# An antibody Fv against a bacterial S23 ribosomal protein

A phenylalanine just past the end of a helix marked the site on the target, a bacterial S23 ribosomal protein, and both antibody chains met around its ring. The structures and the changes in binding described here were all predicted, and none was measured.

Target sequence: MPSNIAEGMTRPTIKDRIRFLHIARGSCAELRTQIYIGMEIDYIHREKGLQWVAETKEIAAMLSGLIHKQFDFGKC

Starting Fv: VH: QVQLVQSGAEVKKPGASVKVSCKASGYNFADNWMHWVRQAPGQGLEWMGYIEPGLGYTKYNEKFKGKATMTSDTSASTAYMELSSLRSDDTAVYYCARLNLLNLALDYWGQGTTVTVSS VL: DIVMTQSPSTLSASVGDRVTITCKASQSVEDDLAWYQQKPGKAPKLLISDATSLESGVPSRFSGSGSGTEFTLTISSLQPDDFATYFCQQSDRLPFTFGQGTKLEIK

The predicted pose of the binder on its target:
């Protein structure tokens, strides 16, 4: 997730930046699924797992806001 | 299968408002941007703006600021566009369309909603 | 705003013909160019994205080329189902803008 965000923000074109931020959102959702599975099979403590799920949702929201802002940067 | 189903045709008088709906299915509505495009009779296509339904982010073409208001209801997987203070030159077909963030193309379109504004 | 200009505005052709539609942008849009087909009373249908990428389910007789400011849509052997209006659209920057359309008619 962090490397996809940094790579997305340094891309020269708006489309490339949006694409990498979108891929990072997908990685965040995949991680969320892995956390749910880990709690189900008792590899992850439920309270900690739910805290991590909340963090992935916050990160996904920030990525959506960054995608939205890319359309502002397209104005010259 | 991705599907966008729009509300039915509307006939309105000048000064009224109209709210067009676009119900989405077959994909994650909250995580995808919905765009609105209009087509006046005998004319081309005009991009009106978008909404990101999950967080409510919107962006409007300057031409339609103050005319159009875009909202959504994620529990109903439905996007809305309200047109206020209708005039005869608001007569058009209004489309909702989903943006593919990988290529920035509008890959799925609703069937269109005809809004007719007449005295 | 980026102005998209299509030529010709109307094109008459026969089944089996090879046809080419041109789209010019007032500024470079790189490869952020899509082509749509629209039949009367119907919504536009995406044919090509990224200037050259054929969408799933679109017949291979359709192809796109170009980058920057000049783009073409080609139909290699025209079929009866292809008589429609075609639009190019740039998505390089907001507002997204469309060409005025090219109506492809039966000769």

Numbering is sequential along each chain, and residues without a chain label are the target's. At the start, that phenylalanine, Phe71, lay against heavy-chain Tyr50 and light-chain Leu94 and Phe96. CDR-H2 surrounded His68, CDR-H3 leucines covered the helical face bearing Ile18 and His22, and light-chain aspartates paired with Lys15.

## Heavy-chain tyrosine 57 to leucine

Changing heavy-chain tyrosine 57 to leucine, in CDR-H2, ranked better than the start and gave the new running best. The tyrosine had lain across Ser64, Gly65 and His68, whereas leucine touched only His68. Heavy-chain Trp33 left Arg25 and Ser64, and heavy-chain Trp47, in the framework, reached Phe73. The smaller side chain may have let the Fv settle toward the target's loop.

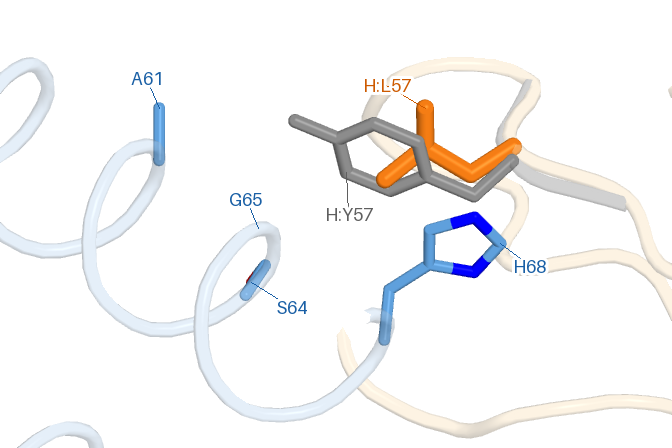
Heavy-chain tyrosine 57 (gray) to leucine (orange), with the target's Ala61, Ser64, Gly65 and His68 in blue. Each close-up shows one of several predicted models, with close polar atoms joined by dashes; some don't hold up in repeat predictions, and the text doesn't count them.

## Heavy-chain tryptophan 33 to isoleucine, light-chain leucine 94 to tyrosine

Heavy-chain tryptophan 33 to isoleucine with light-chain leucine 94 to tyrosine ranked far worse than the running best. The CDR-H1 tryptophan had covered Ile67, His68 and Phe71. The CDR-L3 leucine had lain along Phe71 to Phe73, its backbone hydrogen-bonded to those of Asp72 and Gly74. No reliable complex emerged, so a cavity at one position or crowding at the other remained conjecture.

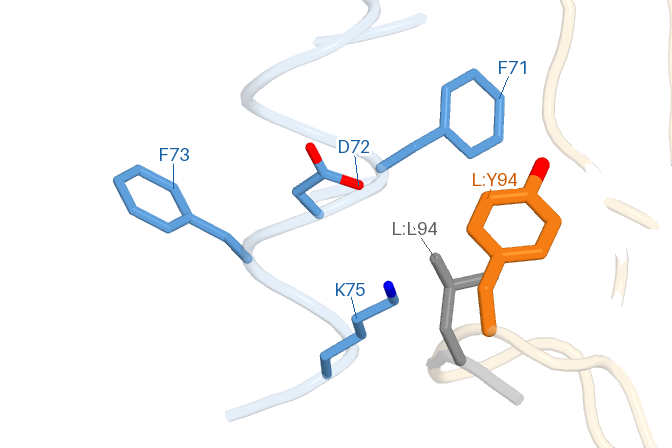
Light-chain leucine 94 to tyrosine, beside Phe71, Asp72, Phe73 and Lys75.

## Heavy-chain leucine 102 to isoleucine, light-chain aspartate 32 to asparagine

Heavy-chain leucine 102 to isoleucine and light-chain aspartate 32 to asparagine were together predicted to be tolerated, without displacing the running best. In CDR-H3, isoleucine kept the His22 contact and traded a backbone hydrogen bond to Arg19 for packing. In CDR-L1, a salt bridge to Lys15 became a hydrogen bond, perhaps affordable because other aspartates still met that charge.

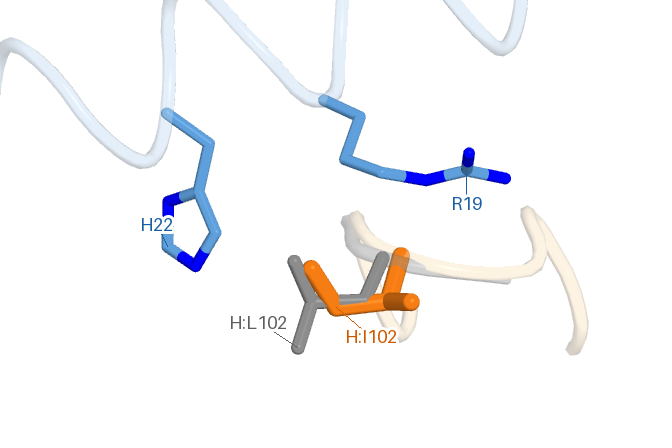
Heavy-chain leucine 102 to isoleucine, with Arg19 and His22.

## Heavy-chain tryptophan 33 to serine and lysine 59 to phenylalanine

With heavy-chain tryptophan 33 changed to serine and lysine 59 to phenylalanine, predicted affinity was far lower. Serine could hardly replace the indole against Ile67, His68 and Phe71, and phenylalanine lacked the amine with which the CDR-H2 lysine had bonded to the backbone of His68 and Phe71. Either loss could have been responsible, and the variant could not be placed confidently.

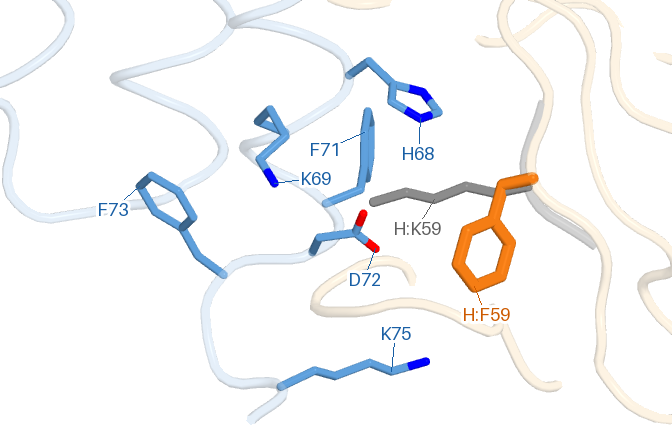
Heavy-chain lysine 59 to phenylalanine, near His68, Phe71, Asp72 and Phe73.

## Heavy-chain leucine 57 to lysine

Heavy-chain leucine 57 to lysine was predicted to be severely damaging. Leucine had rested on His68, and the lysine variant had no dependable pose. A positive charge was probably costly to bury there, close to heavy-chain Lys59.

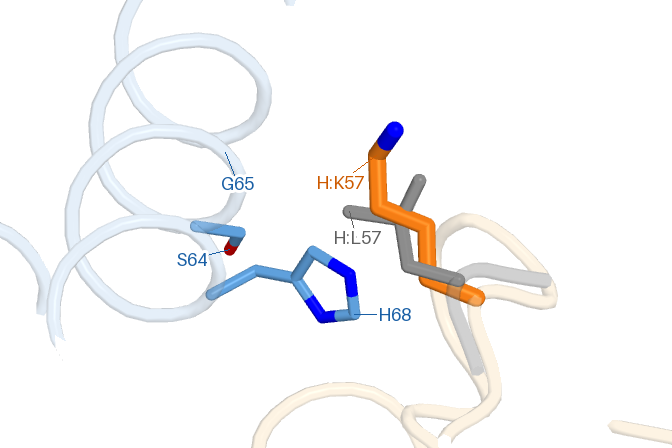
Heavy-chain leucine 57 to lysine, with Ser64, Gly65 and His68.

## Heavy-chain leucine 57 to isoleucine, light-chain aspartate 50 to asparagine

The variant combining heavy-chain leucine 57 to isoleucine and light-chain aspartate 50 to asparagine ranked far worse. It put a beta-branched side chain where leucine had met His68 and removed the CDR-L2 charge that had paired with Lys15. Its structure was uncertain, and the effects of shape and charge could not be separated.

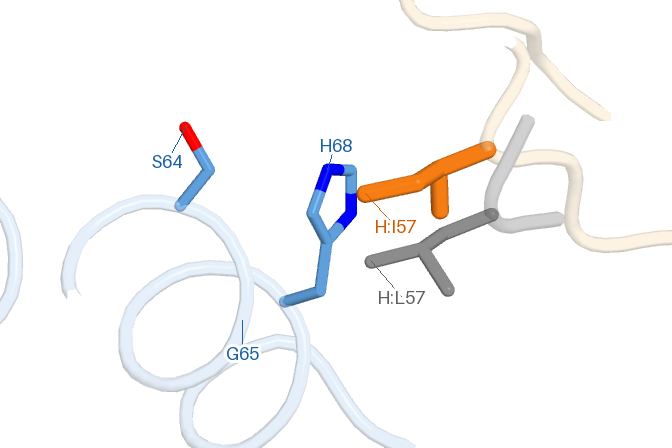
Heavy-chain leucine 57 to isoleucine, beside Ser64, Gly65 and His68.

## Heavy-chain glutamate 52 to phenylalanine and leucine 102 to methionine

Heavy-chain glutamate 52 to phenylalanine with leucine 102 to methionine gave higher predicted affinity, and both were carried forward. The CDR-H2 glutamate had only grazed Arg25 and Ser64, whereas the ring sat against Ser64. Methionine kept the His22 contact and the backbone bond to Arg19, adding packing against Arg19 and Ile23. Heavy-chain Lys59 paired with Asp72, heavy-chain Trp33 exchanged His68 and Phe71 for Ser64, and heavy-chain Trp47 lost Phe73. Fuller coverage of the helices may have helped, though neither substitution could be credited alone.

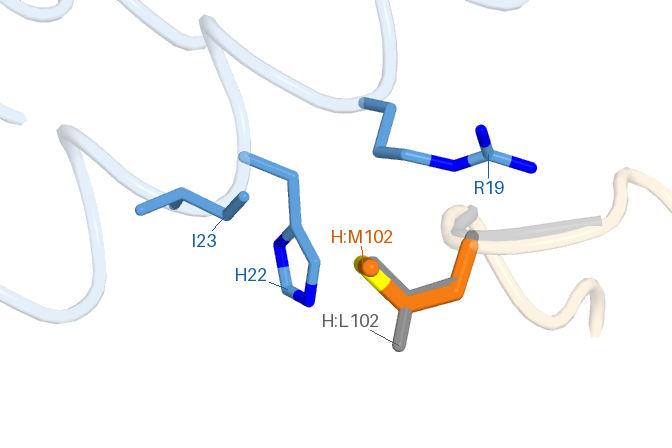
Heavy-chain leucine 102 to methionine, with Arg19, His22 and Ile23.

## Heavy-chain leucine 57 to glutamine

Changing heavy-chain leucine 57 to glutamine left predicted affinity about the same, so leucine stayed. Glutamine likewise leaned on His68. Heavy-chain Trp33 picked up Arg25 and Phe71, and heavy-chain Trp47 regained Phe73, while the salt bridge to Asp72 lapsed. Set beside lysine, this suggested that the position accepted polarity more readily than positive charge.

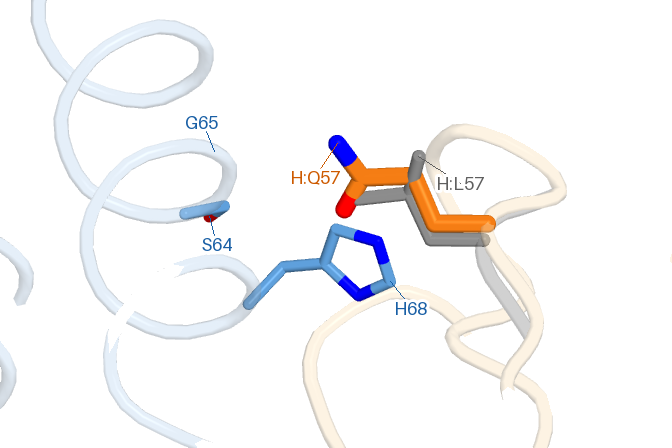
Heavy-chain leucine 57 to glutamine, near Ser64, Gly65 and His68.

## Heavy-chain leucine 55 to glutamine and leucine 104 to glutamate

Together, heavy-chain leucine 55 to glutamine and leucine 104 to glutamate ranked far worse. The first leucine, in CDR-H2, had covered Ala61, and the second, in CDR-H3, Lys15 and Ile18. No convincing pose was found, but polar groups on these aliphatic surfaces plausibly cost more than any attraction to Lys15 repaid.

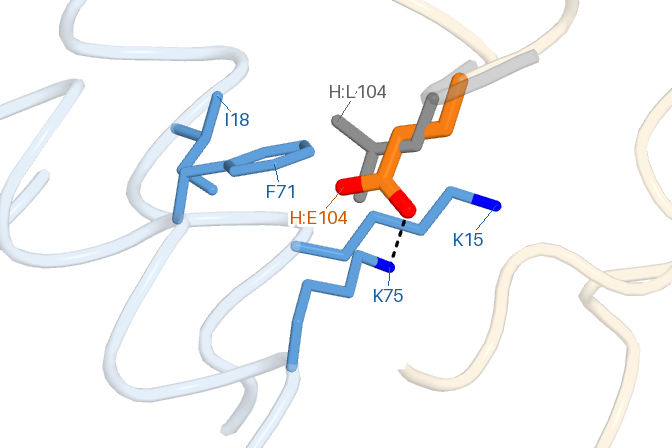
Heavy-chain leucine 104 to glutamate, among Lys15, Ile18, Phe71 and Lys75.

## Heavy-chain aspartate 31 to glutamate and tyrosine 50 to isoleucine

Pairing heavy-chain aspartate 31 to glutamate with tyrosine 50 to isoleucine was predicted to be very damaging. The CDR-H1 aspartate had bonded to Arg25 through its backbone, as glutamate in principle could. The CDR-H2 tyrosine had hydrogen-bonded to His68 and pressed against both His68 and Phe71. Its loss seemed the likelier cause, although there was no trustworthy structure to inspect.

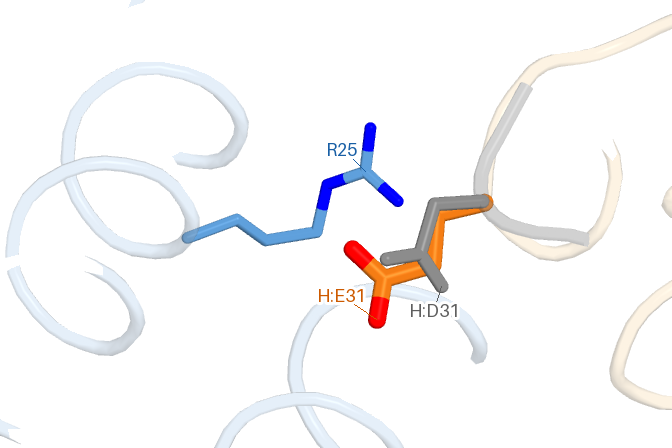
Heavy-chain aspartate 31 to glutamate beside Arg25, with the variant laid onto the earlier design's pose.

## Heavy-chain threonine 58 to leucine, light-chain aspartate 32 to glutamine

Heavy-chain threonine 58 to leucine with light-chain aspartate 32 to glutamine ranked about level with the running best and was not kept. The CDR-H2 position merely brushed His68 before and after. Glutamine stayed against Lys15 without the salt bridge, and light-chain Phe96 gained contact with Phe71. That bridge again appeared dispensable.

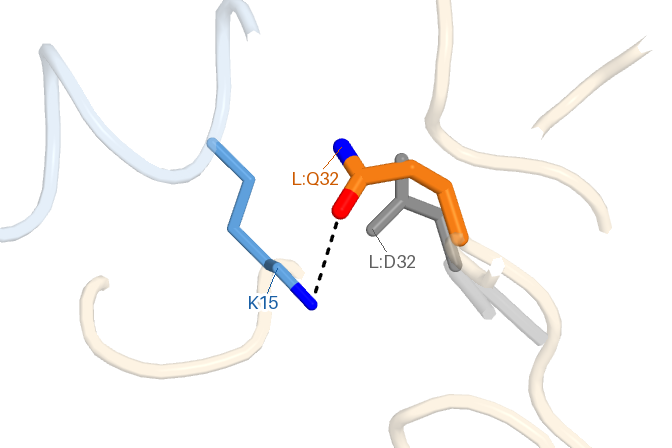
Light-chain aspartate 32 to glutamine, with Lys15.

## Heavy-chain leucine 101 to lysine, light-chain glutamate 30 to aspartate

For heavy-chain leucine 101 to lysine with light-chain glutamate 30 to aspartate, predicted affinity was much lower. The CDR-H3 leucine had nestled among Ile18, His22 and Ile67, a largely nonpolar setting ill suited to a charge. The CDR-L1 glutamate had formed a salt bridge with Lys75, which a shorter acid might miss. With the pose unresolved, both explanations stayed open.

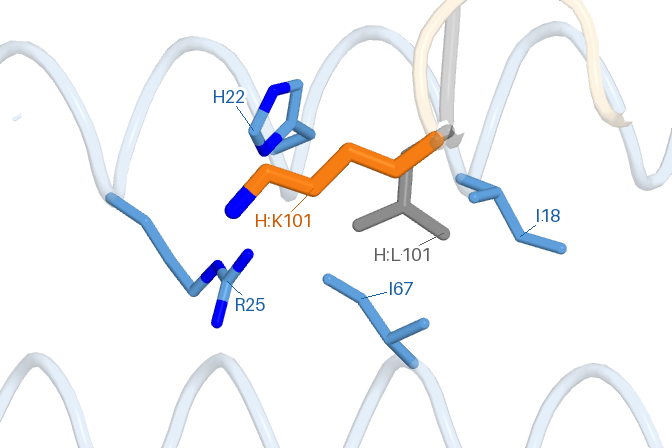
Heavy-chain leucine 101 to lysine, superposed on the earlier design's pose, with Ile18, His22, Arg25 and Ile67.

## Heavy-chain aspartate 31 to tyrosine and tyrosine 50 to glutamine

The variant carrying heavy-chain aspartate 31 to tyrosine and tyrosine 50 to glutamine ranked far worse. It removed an acid near Arg25 and the ring against His68 and Phe71, and yielded no credible complex. Glutamine could offer hydrogen bonds, but presumably not the ring's broad packing surface.

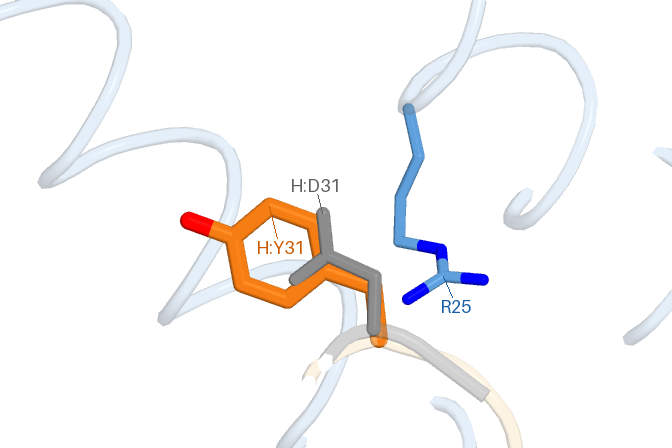
Heavy-chain aspartate 31 to tyrosine near Arg25, overlaid on the earlier design's pose.

## Heavy-chain methionine 102 to aspartate, light-chain aspartate 32 to serine

Heavy-chain methionine 102 to aspartate with light-chain aspartate 32 to serine was predicted to be advantageous and became the running best. Aspartate kept the backbone bond to Arg19 but gave up packing against Arg19, His22 and Ile23. Serine scarcely reached Lys15, so that salt bridge went, as did the one to Asp72. Meanwhile heavy-chain Trp33 recovered His68 and Phe71, and heavy-chain Trp47 recovered Phe73. The local contacts did not explain the gain, which may have reflected this aromatic repacking or an acid near Arg19.

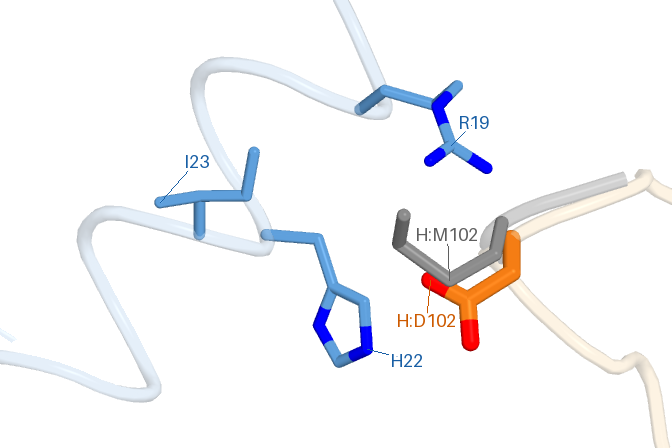
Heavy-chain methionine 102 to aspartate, beside Arg19, His22 and Ile23.

## Heavy-chain tyrosine 50 to isoleucine

On its own, heavy-chain tyrosine 50 to isoleucine ranked far worse. The tyrosine had hydrogen-bonded to the side chain and backbone of His68 while packing against His68 and Phe71. Isoleucine had neither hydroxyl nor ring, and the Fv could not be positioned reliably. This substitution was probably sufficient to explain the earlier paired variant that contained it.

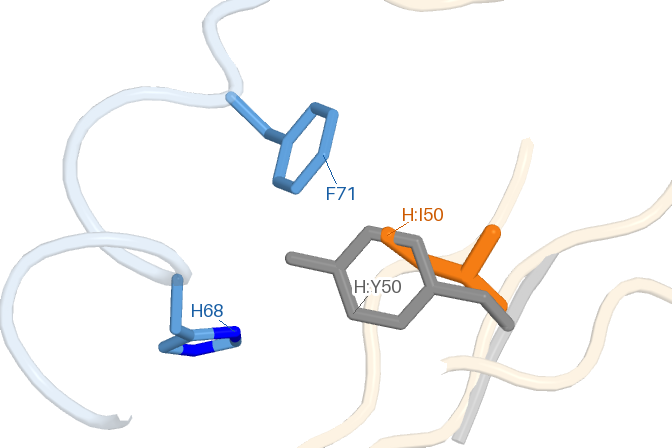
Heavy-chain tyrosine 50 to isoleucine, laid onto the earlier design's pose, with His68 and Phe71.

## The resulting design and its interface

The overall best carried heavy-chain Phe52, Leu57 and Asp102 and light-chain Ser32. It ranked far better than the start, with a moderately confident predicted interface.

Final Fv: VH: QVQLVQSGAEVKKPGASVKVSCKASGYNFADNWMHWVRQAPGQGLEWMGYIFPGLGLTKYNEKFKGKATMTSDTSASTAYMELSSLRSDDTAVYYCARLNLDNLALDYWGQGTTVTVSS VL: DIVMTQSPSTLSASVGDRVTITCKASQSVEDSLAWYQQKPGKAPKLLISDATSLESGVPSRFSGSGSGTEFTLTISSLQPDDFATYFCQQSDRLPFTFGQGTKLEIK

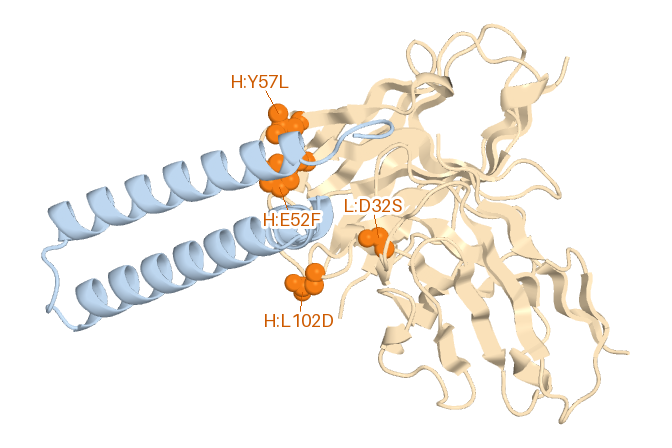
The whole final complex, with the target pale blue, the binder pale orange and the side chains that differ from the start as orange spheres.

The predictions favored aromatic packing around His68 and Phe71, most clearly from heavy-chain Tyr50, which also supplied a hydrogen-bonding hydroxyl. Paired substitutions argued less directly for keeping the indole of heavy-chain Trp33, the amine of heavy-chain Lys59 and the aliphatic light-chain Leu94. Similar evidence supported leucines at heavy-chain 55, 101 and 104 against the helices, and light-chain Asp50 opposite Lys15.

Heavy-chain 57 did best with leucine or glutamine, and phenylalanine at heavy-chain 52 accompanied a predicted gain. Heavy-chain 102 accepted nonpolar or acidic side chains, and light-chain 32 did not appear to need its charge. The predictions weighed against lysine at heavy-chain 57, charges in place of the packing leucines at heavy-chain 101 and 104, and loss of the central aromatic rings.